# Changes to a minibinder against the repressor NrdR

The target was the transcriptional repressor NrdR from Actinomycetota, possibly a single domain of it: MRCPYCFRDEDRVVDSRTVDDGDAVRRRRECLACGRRFTTFEKVAEDTKIVVLKRRGARESFDREKVAQGMRAALKNRPFSDSEIDALAADVEEEIRSFKEEVTSQEIGQIVLRRLFEVDEVGYMRFASVYKGFERLQDFTEEASFVSPAVLEKREDDRDVGE

The starting design was an 81-residue minibinder: SPGGVLVAEHKGKEFRLPLPPGMTAEVEQSKKNPDVIKVTFRTPDGREFSVLMNTRGKTHEQFERDLRFMRHMADWWFRNQ

The site lay on the target's helices. The binder's first helix laid F69, H72, M73 and W76 across a surface formed by target L113, R114, F117, Y124, Y131, K132, E143 and F146. Alongside it, binder strand residues V36 and L52 rested on target F99. All structures and effects on binding described here came from prediction, with nothing measured at the bench.

## Trial 1: M73H

Binder M73, in the helix, lay against target L113, Y131 and K132. With histidine there, the design scored level with the start, which remained the running best. H73 kept Y131 and reached Q110, while binder H72 lost its hydrogen bond to K132. Gains and losses apparently balanced.

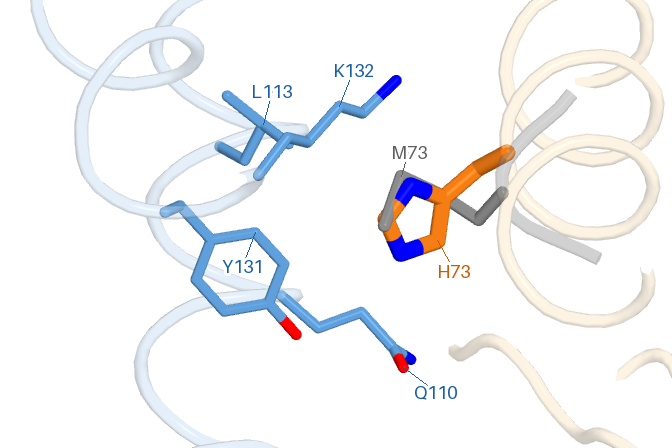
M73H near target Q110, L113, Y131 and K132, with the old side chain gray, the new one orange and target residues blue. Only one of the repeated predictions is pictured each time, with dashes for its possible hydrogen bonds; the description keeps to bonds found in a majority of the models.

## Trial 2: F69L

The ring of binder F69 sat among target L113, R114, F117, Y124 and F146. Changing it to leucine left predicted binding about the same, and the change was not kept. L69 held all those neighbors except L113, suggesting that an aliphatic side chain could do much of the ring's work.

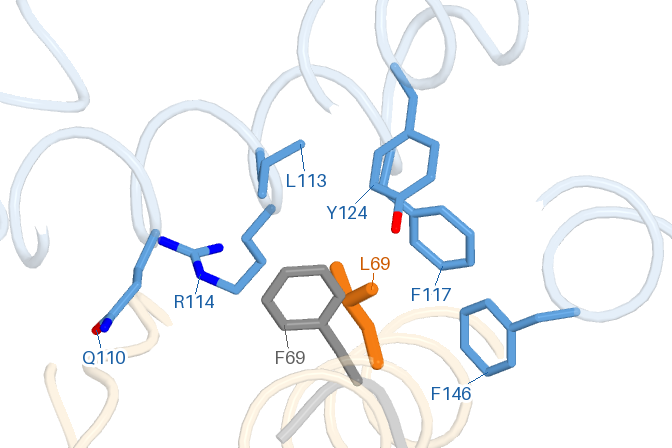
F69L amid target Q110, L113, R114, F117, Y124 and F146.

## Trial 3: L52K

Binder L52, on the fifth strand, leaned on target F99. Lysine here was computed to be strongly unfavorable, and the binder could no longer be placed reliably. Putting a charge into a hydrophobic contact probably cost more than lysine's aliphatic stem could recover.

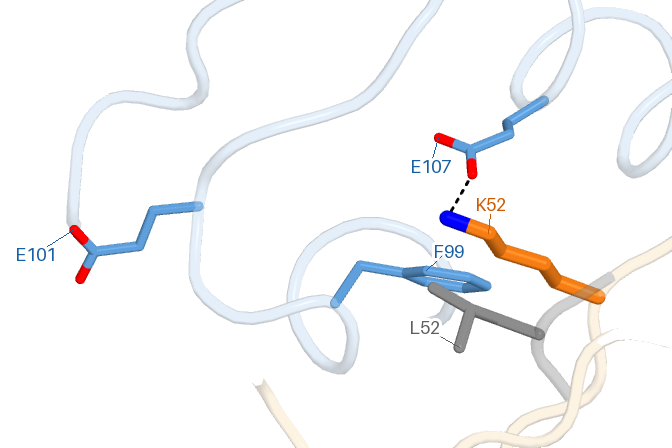
L52K with target F99, E101 and E107.

## Trial 4: F69W and H72Y

Both changes enlarged rings on the binder's helix. F69 occupied the hydrophobic patch around target Y124, while H72 hydrogen-bonded to target K132 and E143 and rested against F146. The variant scored far below the running best and had no trustworthy binding arrangement. Larger rings a turn apart may have crowded each other, but this trial could not separate their effects.

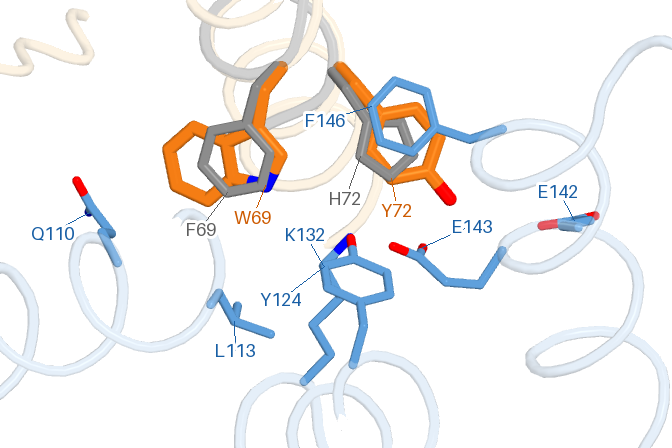
F69W and H72Y laid onto the earlier pose, near target Y124, K132, E143 and F146.

## Trial 5: W76T and R79K

Farther along the helix, binder W76 covered target Y131 and K132, whereas R79 made no lasting contact. The result was a poorer predicted binder. T76 only grazed K132 and E143, K79 stayed unengaged, and neighboring contacts loosened, including H72's bond to K132. Losing the broad indole surface was the likelier cause, though it was not tested alone.

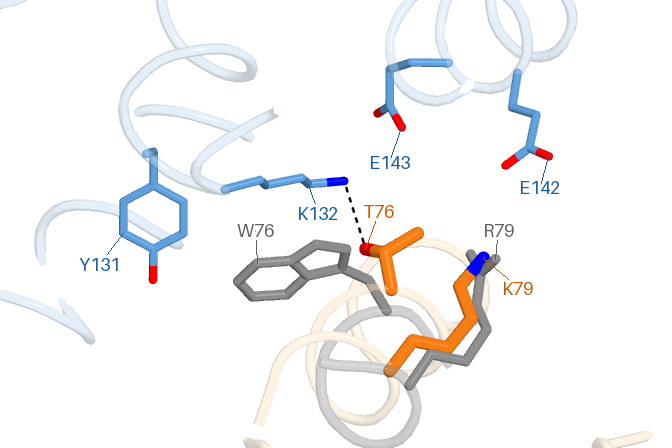
W76T and R79K beside target Y131, K132, E142 and E143.

## Trial 6: M53Q and R68Q

Binder M53, on the fifth strand, just brushed target F99, and R68, in the helix, did the same to F146. Together the changes were predicted to boost binding, and this became the running best. Q53 now lay against target R114, while Q68 remained peripheral. A neutral polar side chain may have suited the arginine's surroundings, but neither change could claim the gain alone.

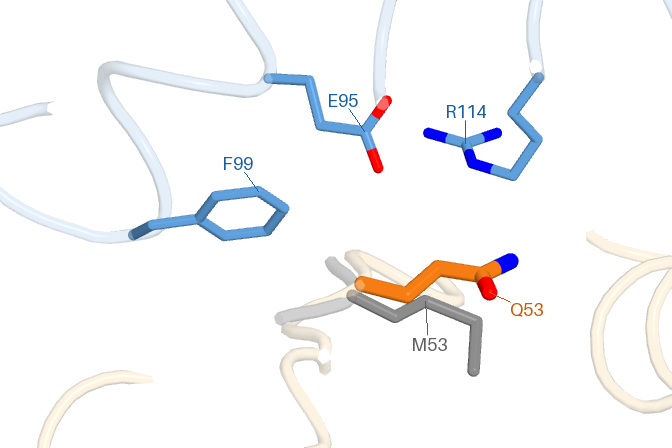
M53Q with target E95, F99 and R114.

## Trial 7: N33H and D66P

Binder loop residue N33 lightly touched target S98, and D66, in the helix, sat close to the like charge of target E118. This pair was far inferior by the score. The binder shifted, with H33 against S98 and P66 against R114 and E118, and binder N54 lost its hydrogen bond to S98. Proline removed a repulsion, but it lacks a backbone NH and may have strained the helix.

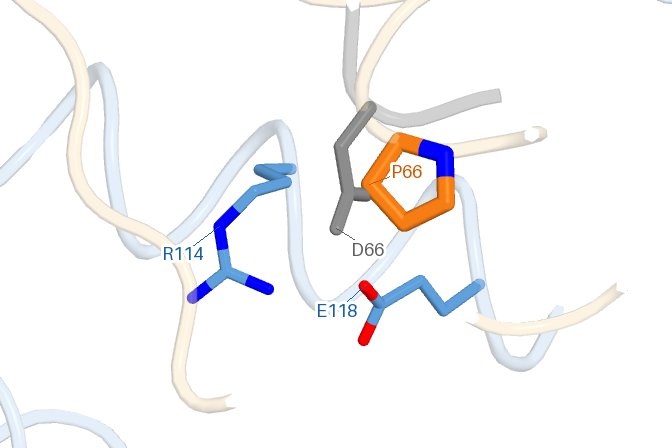
D66P beside target R114 and E118.

## Trial 8: Q53N and H72Y

Binder Q53 rested on target R114, and H72 bridged target K132 and E143. Shortening the first and enlarging the second was computed to be roughly neutral, so the running best stood. N53 only skimmed R114, and the salt bridge from binder K58 to target E118 disappeared. Y72 lost the bond to K132 but kept one to E143, presumably through its hydroxyl, and still met F146.

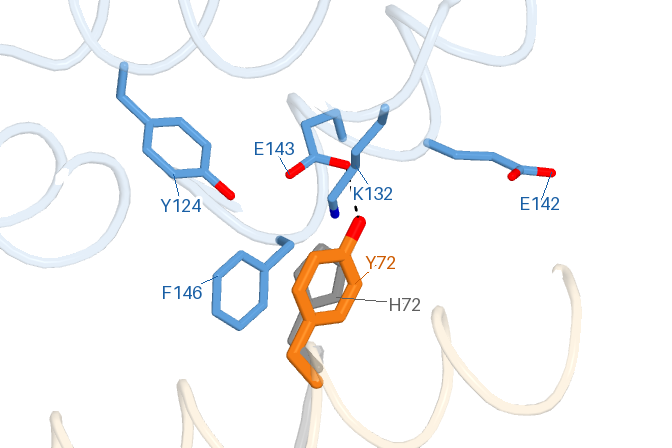
H72Y among target Y124, K132, E142, E143 and F146.

## Trial 9: R65W and H72L

In the binder's helix, R65 made glancing contact with target F117, and H72 supplied hydrogen bonds to K132 and E143. The hydrophobic replacements were predicted to diminish binding sharply, leaving the complex poorly defined. Leucine could make neither bond, a plausible cause, although the bulk of W65 might also have contributed.

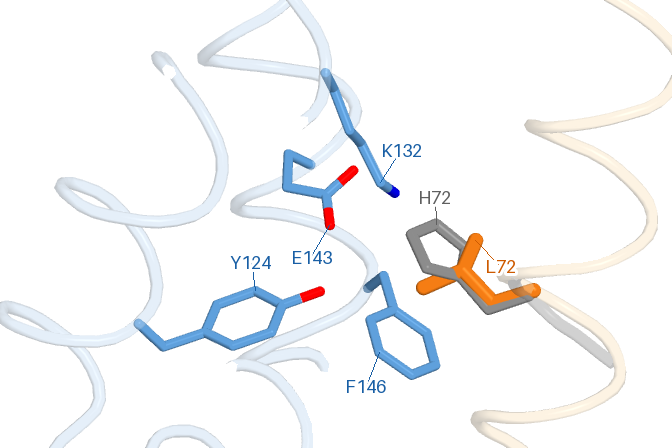
H72L laid onto the earlier pose, with target Y124, K132, E143 and F146.

## Trial 10: L52K and R56S

In the running best, binder L52 contacted target F99 and K100, while loop residue R56 had no stable partner. The variant was a much poorer predicted binder, with no dependable placement. L52K alone had done similar damage in trial 3, so it probably sufficed here.

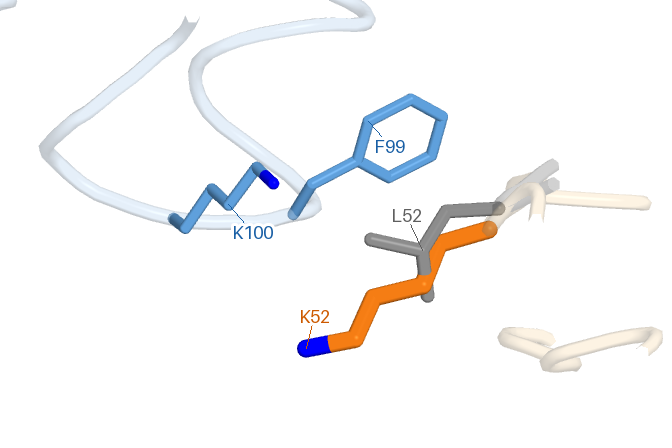
L52K laid onto the earlier pose, beside target F99 and K100.

## Trial 11: H72Y and M73V

These adjacent binder residues shared target K132, with H72 also bonding to E143 and M73 reaching L113 and Y131. The changes were computed to be highly unfavorable, and the binder's position became uncertain. Since tyrosine had been tolerated in trial 8, suspicion fell on valine or the combination. Valine is short, branched near the backbone and less comfortable in a helix than methionine.

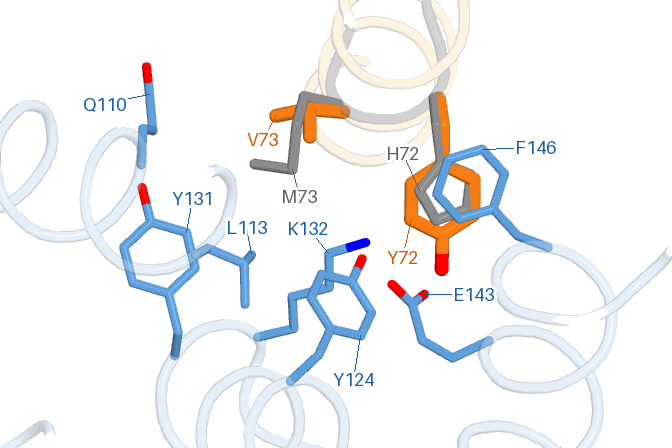
H72Y and M73V laid onto the earlier pose, near target L113, Y131, K132 and E143.

## Trial 12: H72F

Binder H72, between target K132, E143 and F146, was changed alone to phenylalanine. The design scored far below the running best, and no convincing complex emerged. Phenylalanine differs from the tyrosine of trial 8 only by a hydroxyl, suggesting that this position needed a polar group to satisfy E143.

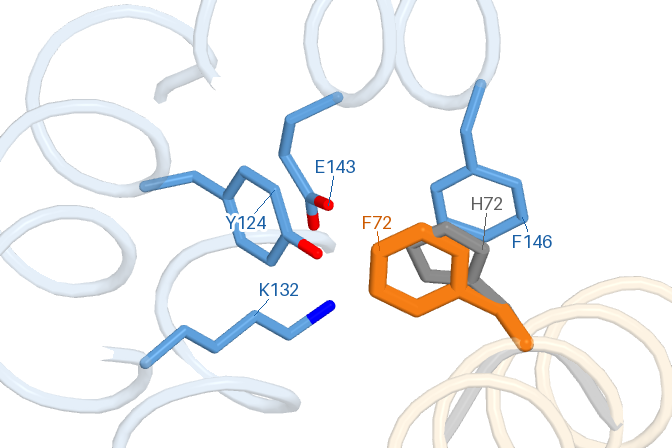
H72F laid onto the earlier pose, with target Y124, K132, E143 and F146.

## Trial 13: L52Y and H72F

Binder L52 lay on target F99 and K100, and H72 bonded to K132 and E143. With the new aromatics, the design was markedly inferior by the score and could not be positioned with confidence. H72F alone could account for that, so little was learned about tyrosine at 52.

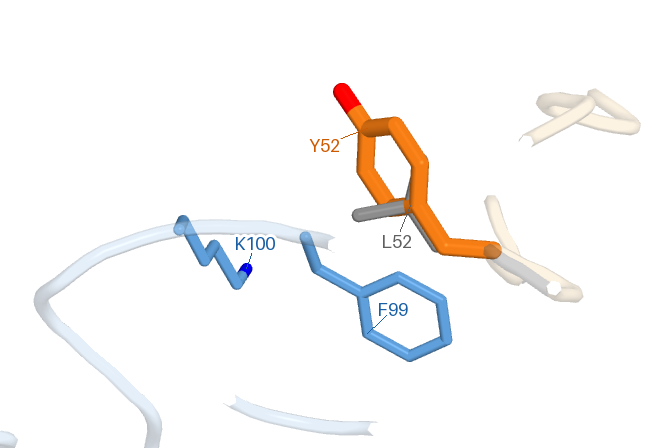
L52Y laid onto the earlier pose, beside target F99 and K100.

## Trial 14: F69W

Binder F69 still sat among target L113, R114, F117, Y124 and F146. Tryptophan, introduced alone, was computed to be favorable and gave the new running best. W69 kept those contacts, extended to Q110 and hydrogen-bonded to Y124. The indole probably filled the patch more fully while offering its NH to the tyrosine. The loss in trial 4 may therefore have reflected the pairing with Y72, though the background also differed.

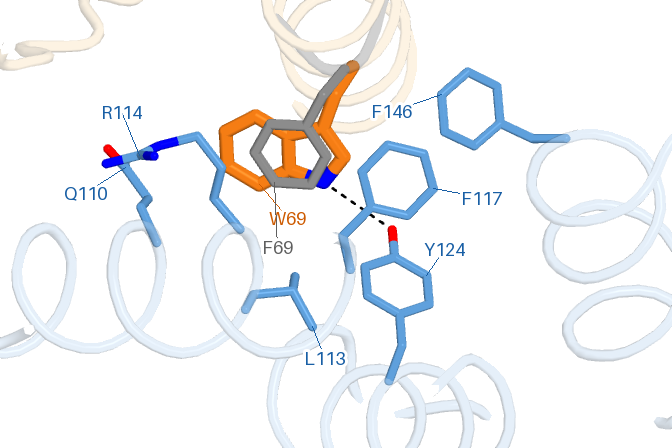
F69W amid target Q110, L113, R114, F117, Y124 and F146.

## Trial 15: D66T and Q68R

Binder D66 still faced the negative charge of target E118, and Q68, here returned to its original arginine, only brushed F146. The variant scored above the running best and replaced it. T66 hydrogen-bonded to E118 and lay against R114, while R68 stayed marginal. The binder also shifted, bringing its E28 onto target F99 and S30 onto S98, while Q53 left R114. Turning a repulsion into a hydrogen bond was the likeliest benefit, though D66T was not isolated.

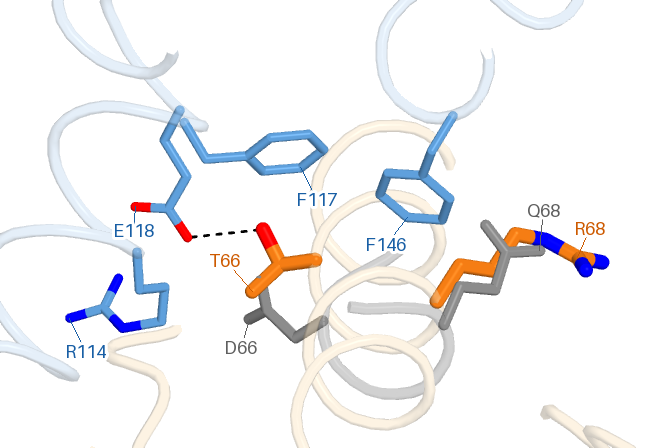
D66T and Q68R with target R114, F117, E118 and F146.

## The final design

The overall best came from trial 15 and carried M53Q, D66T and F69W. It was a far better predicted binder than the start, with a confidently modelled interface.

Its sequence was: SPGGVLVAEHKGKEFRLPLPPGMTAEVEQSKKNPDVIKVTFRTPDGREFSVLQNTRGKTHEQFERTLRWMRHMADWWFRNQ

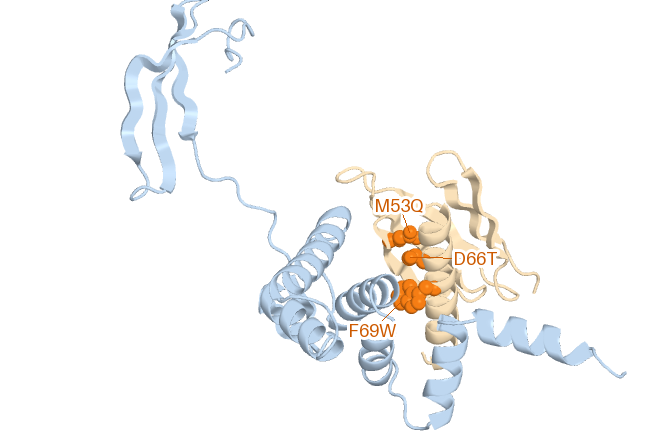
The final complex, with the target pale blue, the binder pale orange and side chains that differ from the start as orange spheres.

## What this target wants from a binder

The predictions favored a helix pairing hydrophobic bulk with well-placed hydrogen bonds. Binder position 69 did best as tryptophan, covering the patch around target F117 and F146 and bonding to Y124. Position 72 called for a polar ring able to bond to E143, with histidine also reaching K132 and tyrosine tolerated in only one combination. Methionine or histidine served at 73, and tryptophan at 76 appeared to supply useful cover for Y131 and K132.

Beside the helix, the predictions favored keeping leucine at binder position 52 against target F99. On evidence from paired changes, they also preferred neutral polar residues at 53 and 66, notably threonine opposite E118.

The clearest things to avoid were lysine at 52 and phenylalanine at 72. Proline or an acid at 66, leucine at 72, valine at 73 and a small residue at 76 were also suspect, although each was judged only alongside another change.